The target is a bacterial transcriptional activator domain-containing protein from an unclassified Paenibacillus, possibly a single domain of it.

Target sequence: MTKAVNTYQRIVELHPYHEPGYLALMEFYNRLGELSFVQEQNEKLRSLLWQDLKLTPSPKVERWYANWKRLYT

Starting antibody Fv, with heavy chain (HC) and light chain (LC) each numbered sequentially: VH: EVQLVESGGGLVQPGGSLRLSCAASEFNFSNATMSWVRQAPGKGLEWVSVIYNERNTLYADSVKGRFTISRDNSKNTLYLQMNSLRAEDTGVYYCARNYHGRLDYWGQGTLVTVSS VL: DIQMTQSPSSLSASVGDRVTITCQASQDINDFLNWYQQKPGKAPKLLIFDATTLQTGVPSRFSASGSGTDFTFTISSLQPEDIATYYCHQYALYPTTFGQGTRLEIK

Backbone model:
């Protein structure tokens, strides 16, 4: 679990636009109960995609986060 | 409709260089993530490189240090500079639009042959 | 790197047959998998993305399923124009990788 988080932290650091890496990281933080870090990763991805590429996250990432947020708010 | 047209392929000797171009039209090229994918004769597809913007690029290990992906948004053109070419670089080179990890539009390809 | 293994490497089938192609990933890729069709002498064409979603304009006889490591692509009723090589493609990790391809012919 912690090794997996460290691996994906490094992946998104090296590949800042790689949406699968962010989704994996959010899923791992959620399983660890680190709810503020889930929010932080989603906000980081969303801000970076919009700022640099004028994109919103894929529907897959958006649906995952919306569903997650409904469960924890 | 999205159109991508590659050019610049040809015959080159090992150690030589080529620059491929991909002319894009009918979409907002400036905001698009673009990829190069190649195919050796009679073989499968191999990812070569991706460019998100001028400063964010990735390469397959087999081409790192030899190939450079770039773009000129004012000309709606994607480039692949290929240096130190090897026989194993022979193949058809496709440019493709990369939308959230899917390659949804492809050019017709341009053939690169590296042979003595 | 993630290896993608397709089965079979080639097959022949008759018009109207149900055709199934499988793809196996060397590690869990969730559903970050696409399917492409490449007709002889042509560029690949995206058919299915994110394991199960049909690309706009692709005929409904094409479908796919799976997640994790095991994925299936199906043509429900084979048509003559479906002669092609089919590739799966993972984008869960860089480098993104393709299966070796499945060449489909009509008997």
């Amino acid at each position: 679990m912690t090794k997996a988080v460290n691996t994906y932290q490094r992946i998104v650091e090296l590949h800042p636009y790689h949406e699968p890496g962010y989704l994996a990281l959010m899923e791992f933080y959620n399983r660890l109960g680190e709810l503020s870090f889930v929010q932080e990763q989603n906000e980081k991805l969303r801000s970076l995609l919009w700022q640099d590429l004028k994109l919103t996250p894929s529907p897959k990432v958006e649906r995952w986060y919306a569903n997650w947020k409904r469960l924890y708010t | 409709e999205v159109q991508l047209v590659e050019s610049g392929g040809g015959l080159v000797q090992p150690g030589g260089s080529l620059r491929l171009s991909c002319a894009a039209s009918e979409f907002n090229f400036s905001n698009a993530t673009m990829s190069w994918v190649r195919q050796a004769p009679g073989k499968g597809l191999e990812w070569v490189s991706v460019i998100y913007n001028e400063r964010n690029t990735l390469y397959a290990d087999s081409v790192k240090g030899r190939f450079t992906i770039s773009r000129d948004n004012s000309k709606n053109t994607l480039y692949l500079q290929m240096n130190s070419l090897r026989a194993e670089d022979t193949g058809v080179y496709y440019c493709a639009r990369n939308y959230h990890g899917r390659l949804d539009y492809w050019g017709q390809g341009t053939l690169v042959t590296v042979s003595s | 790197d993630i290896q993608m293994t397709q089965s079979p490497s080639s097959l022949s089938a008759s018009v109207g047959d149900r055709v199934t192609i499988t793809c196996q990933a060397s590690q869990d890729i969730n559903d970050f998998l696409n399917w492409y069709q490449q007709k002889p002498g042509k560029a690949p064409k995206l058919l299915i993305f994110d394991a199960t979603t049909l690309q706009t304009g692709v005929p409904s006889r094409f479908s796919a399923s799976g997640s994790g490591t095991d994925f299936t692509f199906t043509i429900s009723s084979l048509q003559p124009e479906d002669i092609a090589t089919y590739y799966c493609h993972q984008y869960a990790l860089y480098p993104t990788t393709f299966g070796q391809g499945t060449r489909l012919e009509i008997k």

All structures and binding effects here are model predictions, and experiments might show otherwise.

Step 1 applies HC p.Asn53Gly/p.Asn56Ile/p.Tyr99Asp to the starting design. Both asparagines hydrogen-bond to target Tyr17, and HC Tyr99 grazes target Leu55. Predicted affinity falls sharply. No reliable binding mode emerges, so new contacts cannot be read, although neither replacement side chain could keep the bonds to Tyr17.

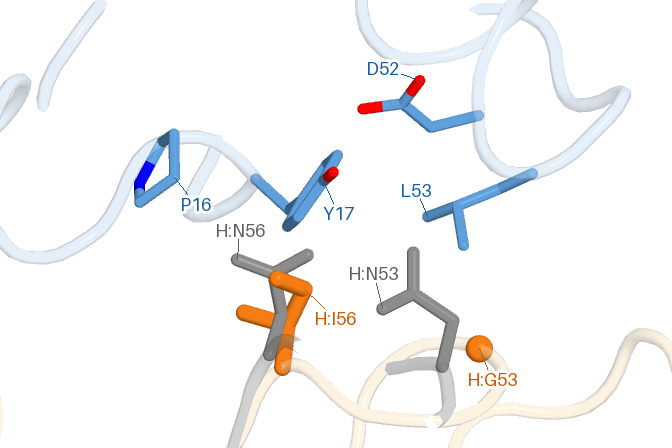
HC p.Asn53Gly/p.Asn56Ile near target Tyr17 and Leu53, with old side chains gray, new ones orange and target residues blue. Here and below, any dashes link polar atoms that lie close in one sampled model; some don't hold up in repeat predictions, and the text doesn't count them.

Step 2 combines HC p.Asn31Pro/p.His100Tyr with LC p.Leu93Met. HC Asn31 rests against target Lys54, HC His100 hydrogen-bonds to target Glu19 beside Pro57 and Ser58, and LC Leu93 brushes target Ile11 and His18. The set is expected to reduce affinity greatly. The complex is too uncertain to show which mutation is responsible.

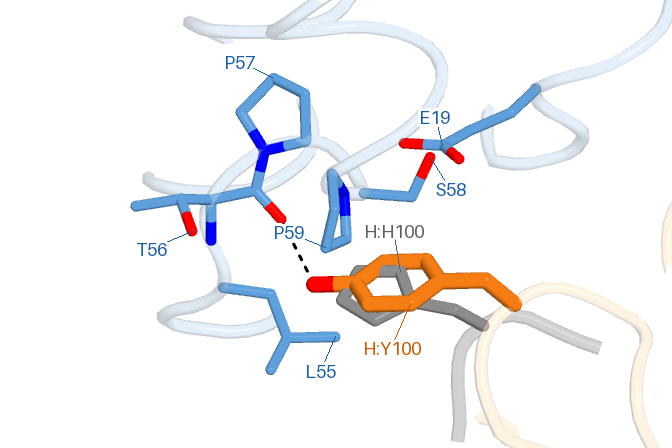
HC p.His100Tyr beside target Glu19 and Leu55 to Pro59.

Step 3, HC p.Leu58Asn/p.His100Phe, replaces a leucine lying against target His15 and the histidine bonded to target Glu19. Predicted affinity falls steeply. Again the binder cannot be placed reliably, and the two mutations cannot be judged separately.

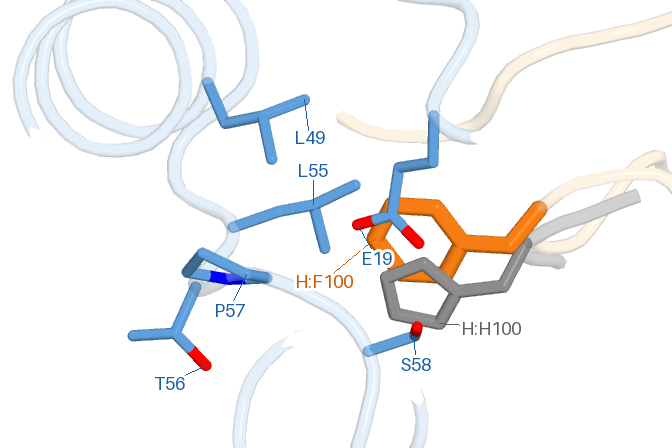
HC p.His100Phe among target Glu19, Leu49, Leu55 and Pro57.

Step 4 tests HC p.Thr33Gln/p.Leu58Thr with LC p.Phe32Ile. HC Thr33 skims target Leu53, HC Leu58 meets target His15, and LC Phe32 covers target Pro20 and Lys60. Predicted affinity falls. HC Gln33 sits closer against Leu53 and HC Thr58 keeps His15, but LC Ile32 retains only Pro20. Losing the ring along the lysine side chain may be part of the cost.

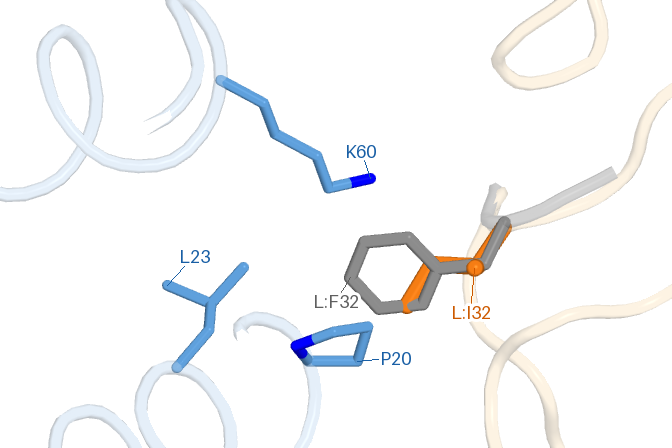
LC p.Phe32Ile near target Pro20, Leu23 and Lys60.

Step 5 introduces HC p.Ala32Pro/p.Thr33Ile/p.Asn56Tyr. HC Ala32 has no lasting contact, Thr33 skims target Leu53, and Asn56 bonds to target Tyr17. Predicted affinity rises, and this design becomes the parent. HC Tyr56 hydrogen-bonds to target His15 and the Leu14 backbone while lying along His15 to Tyr17. HC Ile33 meets target Leu55, and HC Pro32 grazes Leu53. LC Leu93 also settles against target Ile11, while HC Asn31 leaves Lys54. Added nonpolar contact and the tyrosine's reach plausibly help, though their shares are unknown.

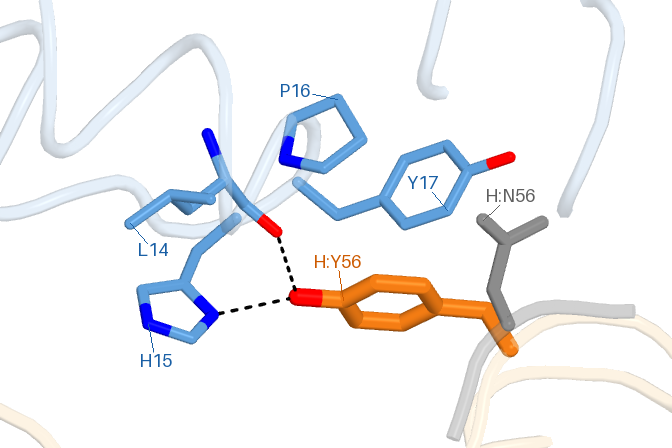
HC p.Asn56Tyr alongside target Leu14, His15, Pro16 and Tyr17.

Step 6 pairs HC p.Ile33Ala with LC p.Tyr91Ile, changing residues that rest on target Leu55 and Pro20, respectively. A large fall in affinity is predicted. HC Ala33 loses its contact, and LC Ile91 only brushes target His18 and Pro20. A new bond from HC His100 to the target Thr56 backbone apparently cannot offset the lost packing.

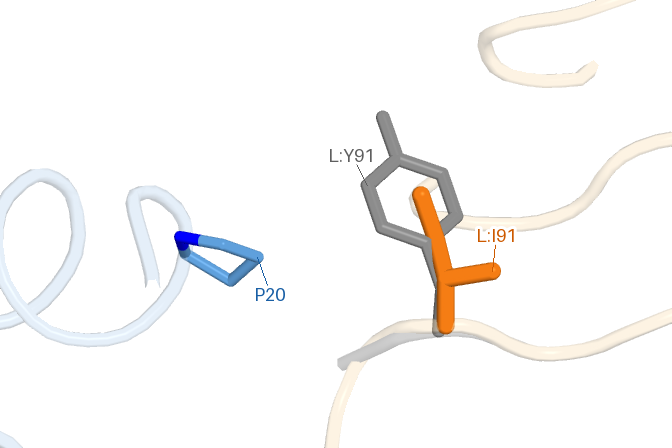
LC p.Tyr91Ile next to target Pro20.

Step 7 makes HC p.Tyr52Met/p.His100Leu and LC p.Ala92Tyr. HC Tyr52 spans target Tyr17 and Leu53, HC His100 bonds to target Glu19, and the LC Ala92 backbone bonds to target His18. Predicted affinity falls markedly. HC Met52 loses Leu53, and HC Leu100 trades its hydrogen bond for packing against target Glu19, Leu49, Leu55 and Ser58. LC Tyr92 keeps the backbone bond, bonds to target Tyr8 and meets Pro20. With gains and losses mixed, the contacts leave the cause unclear.

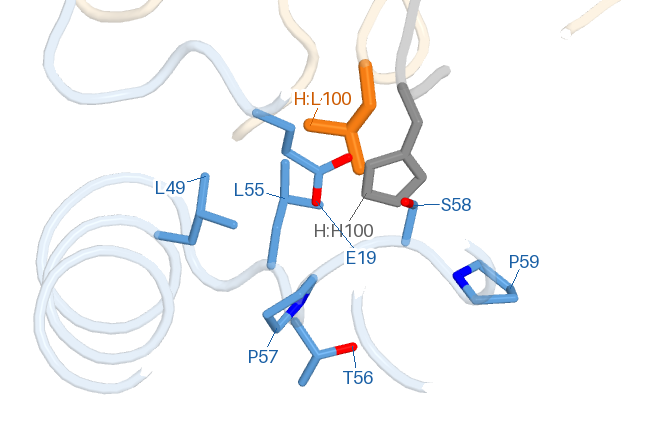
HC p.His100Leu among target Glu19, Leu49, Leu55 and Ser58.

Step 8 tests HC p.Asn53Gly alone. In the current parent, this asparagine leans on target Leu53 and no longer bonds to Tyr17. The mutation is expected to enhance affinity and is carried forward. HC Gly53 makes only glancing contact with Leu53, so the benefit may come from a more relaxed CDR-H2 turn or from removing an unpaired polar group. Its presence in step 1 therefore did not reveal its own effect.

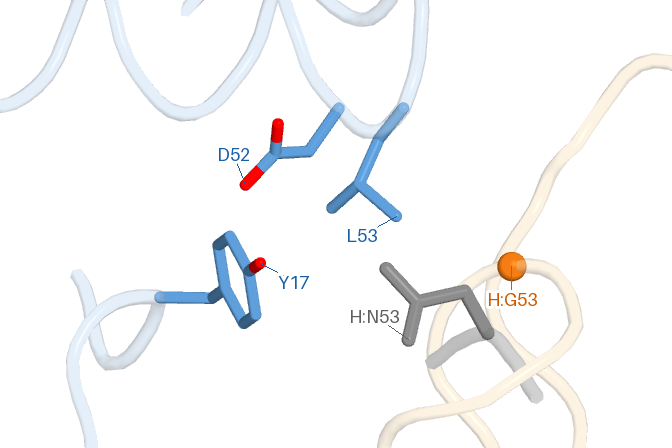
HC p.Asn53Gly near target Tyr17, Asp52 and Leu53.

Step 9 joins HC p.Tyr56Met to LC p.Tyr91Gly. The HC tyrosine bonds to target Leu14 and His15, and the LC tyrosine covers target Pro20. Predicted affinity falls far below the parent's. HC Met56 keeps target Pro16 and Tyr17 but loses the hydrogen bonds, and LC Gly91 scarcely reaches Pro20. These losses probably outweigh new contacts from HC Arg55 to target Tyr17 and Asp52.

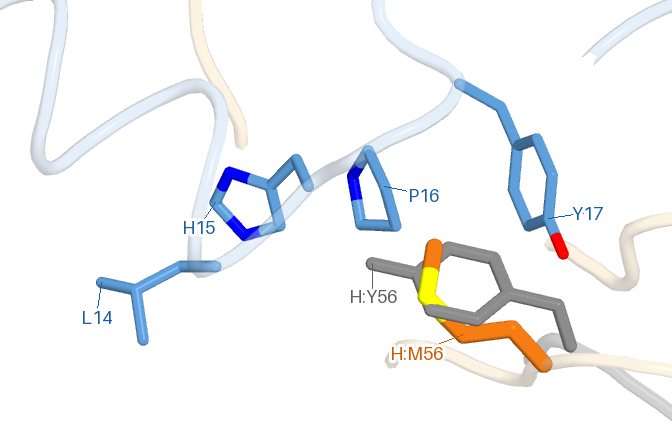
HC p.Tyr56Met alongside target Leu14 to Tyr17.

Step 10 is LC p.Asn30Leu/p.Phe32Gly. LC Asn30 hydrogen-bonds to target Glu27, and LC Phe32 lies across target Pro20, Leu23 and Lys60. The pair is expected to reduce affinity. LC Leu30 meets target Ala24 instead, and LC Gly32 makes no lasting contact. Lys60 gains a salt bridge to LC Asp50 and a hydrogen bond to LC Tyr91, which seem a poor substitute for the ring.

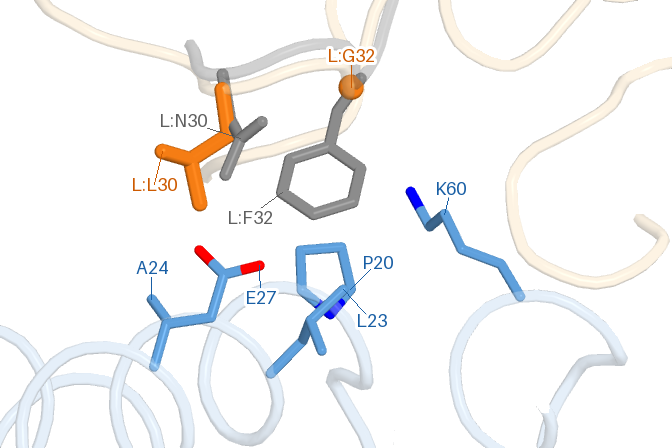
LC p.Asn30Leu/p.Phe32Gly facing target Pro20, Leu23, Ala24, Glu27 and Lys60.

Step 11 combines HC p.Tyr99Phe with LC p.Asp50Ala/p.Leu93His. HC Tyr99 and LC Asp50 lightly touch target Pro59 and Lys60, respectively, and LC Leu93 rests on target Ile11. Predicted affinity falls heavily. HC Phe99 and LC Ala50 lose contact and LC His93 only skims Ile11 and His18, while LC Asp31 moves against Lys60. Removing a negative charge near that lysine may matter, but such small contact changes do not readily explain the drop.

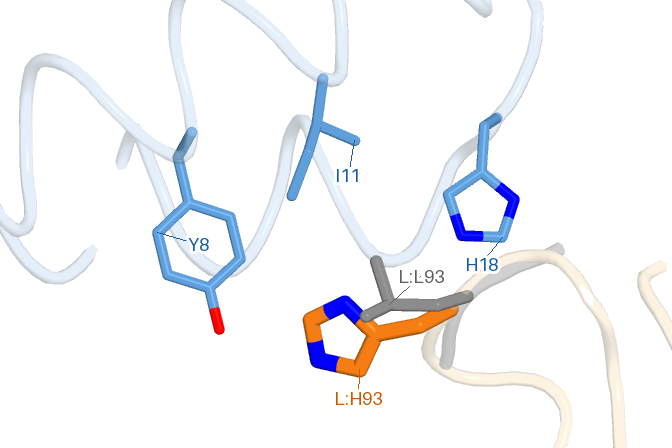
LC p.Leu93His near target Tyr8, Ile11 and His18.

Step 12 applies HC p.Gly53Asn and LC p.Tyr91Val/p.Ala92Asp, at positions that graze target Leu53, cover Pro20 and bond to His18, respectively. These mutations are expected to reduce affinity substantially. HC Asn53 bonds to target Tyr17 again and LC Asp92 keeps the backbone bond, but LC Val91 hardly reaches Pro20. Despite small gains elsewhere, HC Pro32 leaves target Leu53 and Leu55, and LC Asn30 leaves Glu27. Reversing step 8 and removing the ring may both contribute.

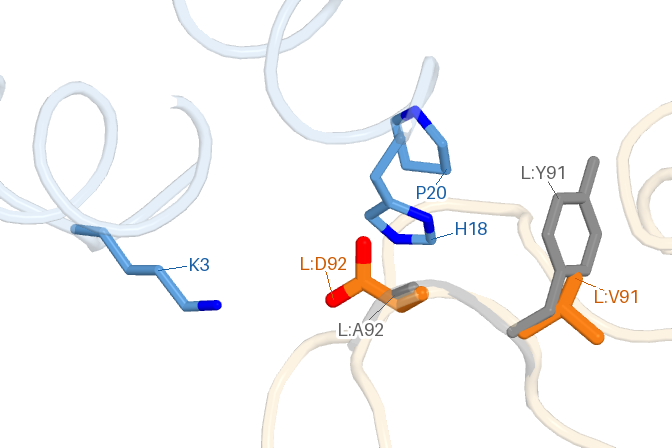
LC p.Tyr91Val/p.Ala92Asp near target Lys3, His18 and Pro20.

Step 13, HC p.Tyr52Trp, changes only the ring lying against target Tyr17 and Leu53. Predicted affinity falls sharply. HC Trp52 touches the same residues, so the contacts offer no explanation. The bulkier indole may fit the space poorly.

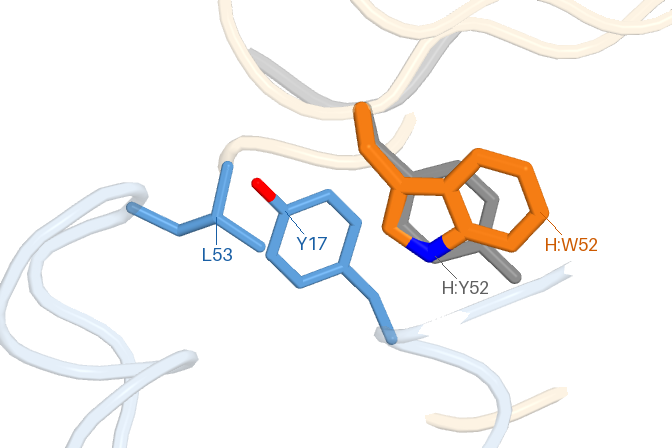
HC p.Tyr52Trp beside target Tyr17 and Leu53.

Step 14 pairs HC p.His100Phe with LC p.Asn30Ser. HC His100 bonds to target Glu19 and lies against Leu55, Pro57 and Ser58, while LC Asn30 bonds to target Glu27. Predicted affinity rises, giving a new parent. Both hydrogen bonds disappear and LC Ser30 is out of contact, but HC Phe100 keeps the histidine's neighbors and adds target Leu49. HC Tyr99 closes on target Pro59, LC Asp50 meets Lys60, and the LC Tyr91 backbone bonds to His18. A nonpolar ring plausibly suits this leucine-lined site, although it is never tested alone. Its different fate in step 3 may reflect HC p.Leu58Asn or the earlier parent.

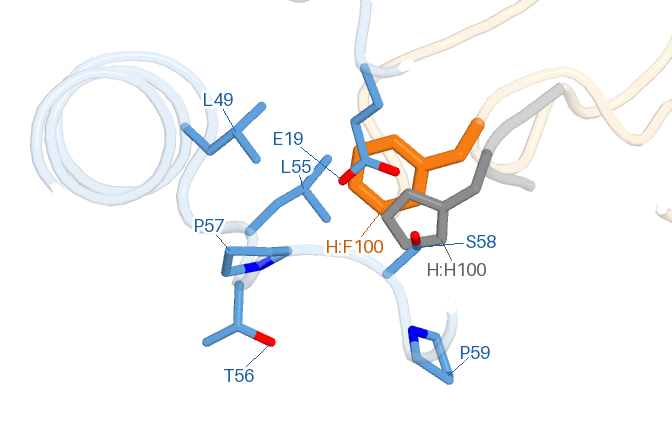
HC p.His100Phe among target Glu19, Leu49, Leu55, Pro57 and Ser58.

Step 15 is LC p.Thr52Ser/p.Leu93Lys. LC Thr52 makes no lasting contact, and LC Leu93 now only brushes target Ile11 and His18. Predicted affinity is essentially unchanged, and the parent is retained. LC Ser52 stays clear of the target and LC Lys93 grazes His18, suggesting that both positions are peripheral.

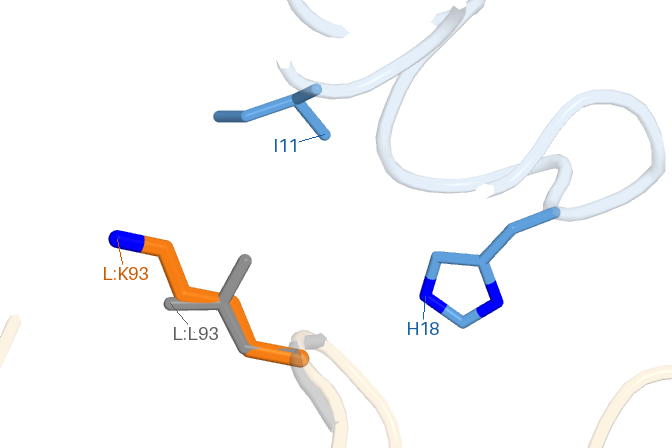
LC p.Leu93Lys near target Ile11 and His18.

Step 16 isolates LC p.Leu93Lys, replacing the same light contact with target Ile11 and His18. Affinity is expected to stay level, so the leucine remains. The lysine again just skims His18, and its charge can probably remain in solvent.

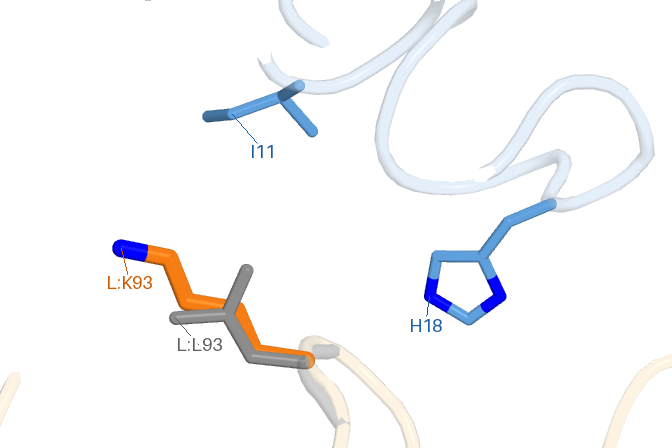
LC p.Leu93Lys with target Ile11 and His18.

Step 17 makes HC p.Asn28Ser, at a CDR-H1 position that does not engage the target. Predicted affinity holds steady, and the mutation is not adopted. The serine is also out of contact, which likely explains the indifference.

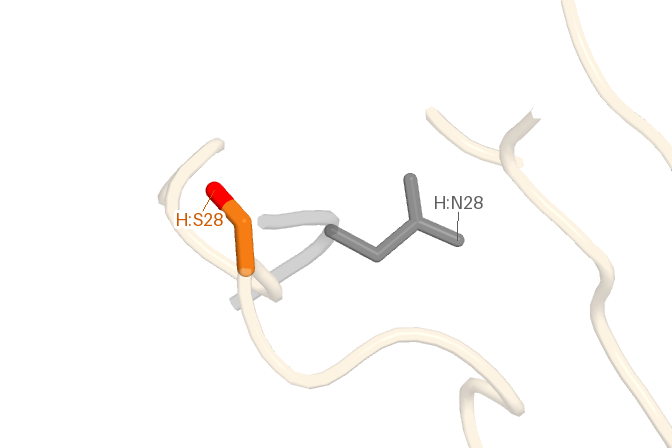
HC p.Asn28Ser, with the old binder overlaid on the new pose and no target residue close enough to draw.

The best design is that of step 14, carrying HC p.Ala32Pro/p.Thr33Ile/p.Asn53Gly/p.Asn56Tyr/p.His100Phe and LC p.Asn30Ser. Its interface is modelled with confidence, and its predicted affinity is far above that of the start.

Final sequence: VH: EVQLVESGGGLVQPGGSLRLSCAASEFNFSNPIMSWVRQAPGKGLEWVSVIYGERYTLYADSVKGRFTISRDNSKNTLYLQMNSLRAEDTGVYYCARNYFGRLDYWGQGTLVTVSS VL: DIQMTQSPSSLSASVGDRVTITCQASQDISDFLNWYQQKPGKAPKLLIFDATTLQTGVPSRFSASGSGTDFTFTISSLQPEDIATYYCHQYALYPTTFGQGTRLEIK

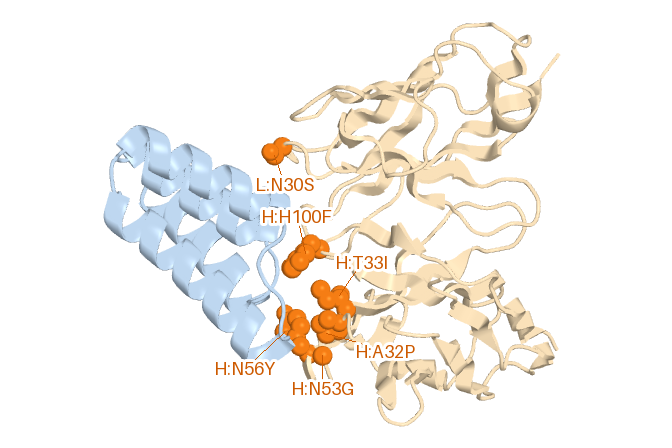
The final complex, with the target pale blue, the binder pale orange and side chains that differ from the start as orange spheres.

The predictions favor a binder that lays aromatic and nonpolar side chains over the target's His15 to Pro20 and Leu53 to Lys60 stretches. On the HC, they favor Pro32 and Ile33 against target Leu53 and Leu55, Phe100 reaching target Leu49, and Tyr99 by target Pro59. In CDR-H2 they favor Tyr52, a glycine at 53, a tyrosine at 56 bonding to target Leu14 and His15, and Leu58 against His15. On the LC, the rings of Phe32 and Tyr91 cover target Pro20, and Tyr94 meets target His15 and His18. LC Asp31 forms a salt bridge to target Lys60 with Asp50 alongside, and the backbone at LC 91 and 92 bonds to His18.

The predictions argue against tryptophan at HC 52 and, less directly because other mutations came with them, against losing the rings at LC 32, LC 91 and HC 56 or shortening HC Ile33. Hydrogen bonds to target Glu19 and Glu27 appear dispensable, and HC 28, LC 52 and LC 93 tolerate serine, serine and lysine, respectively.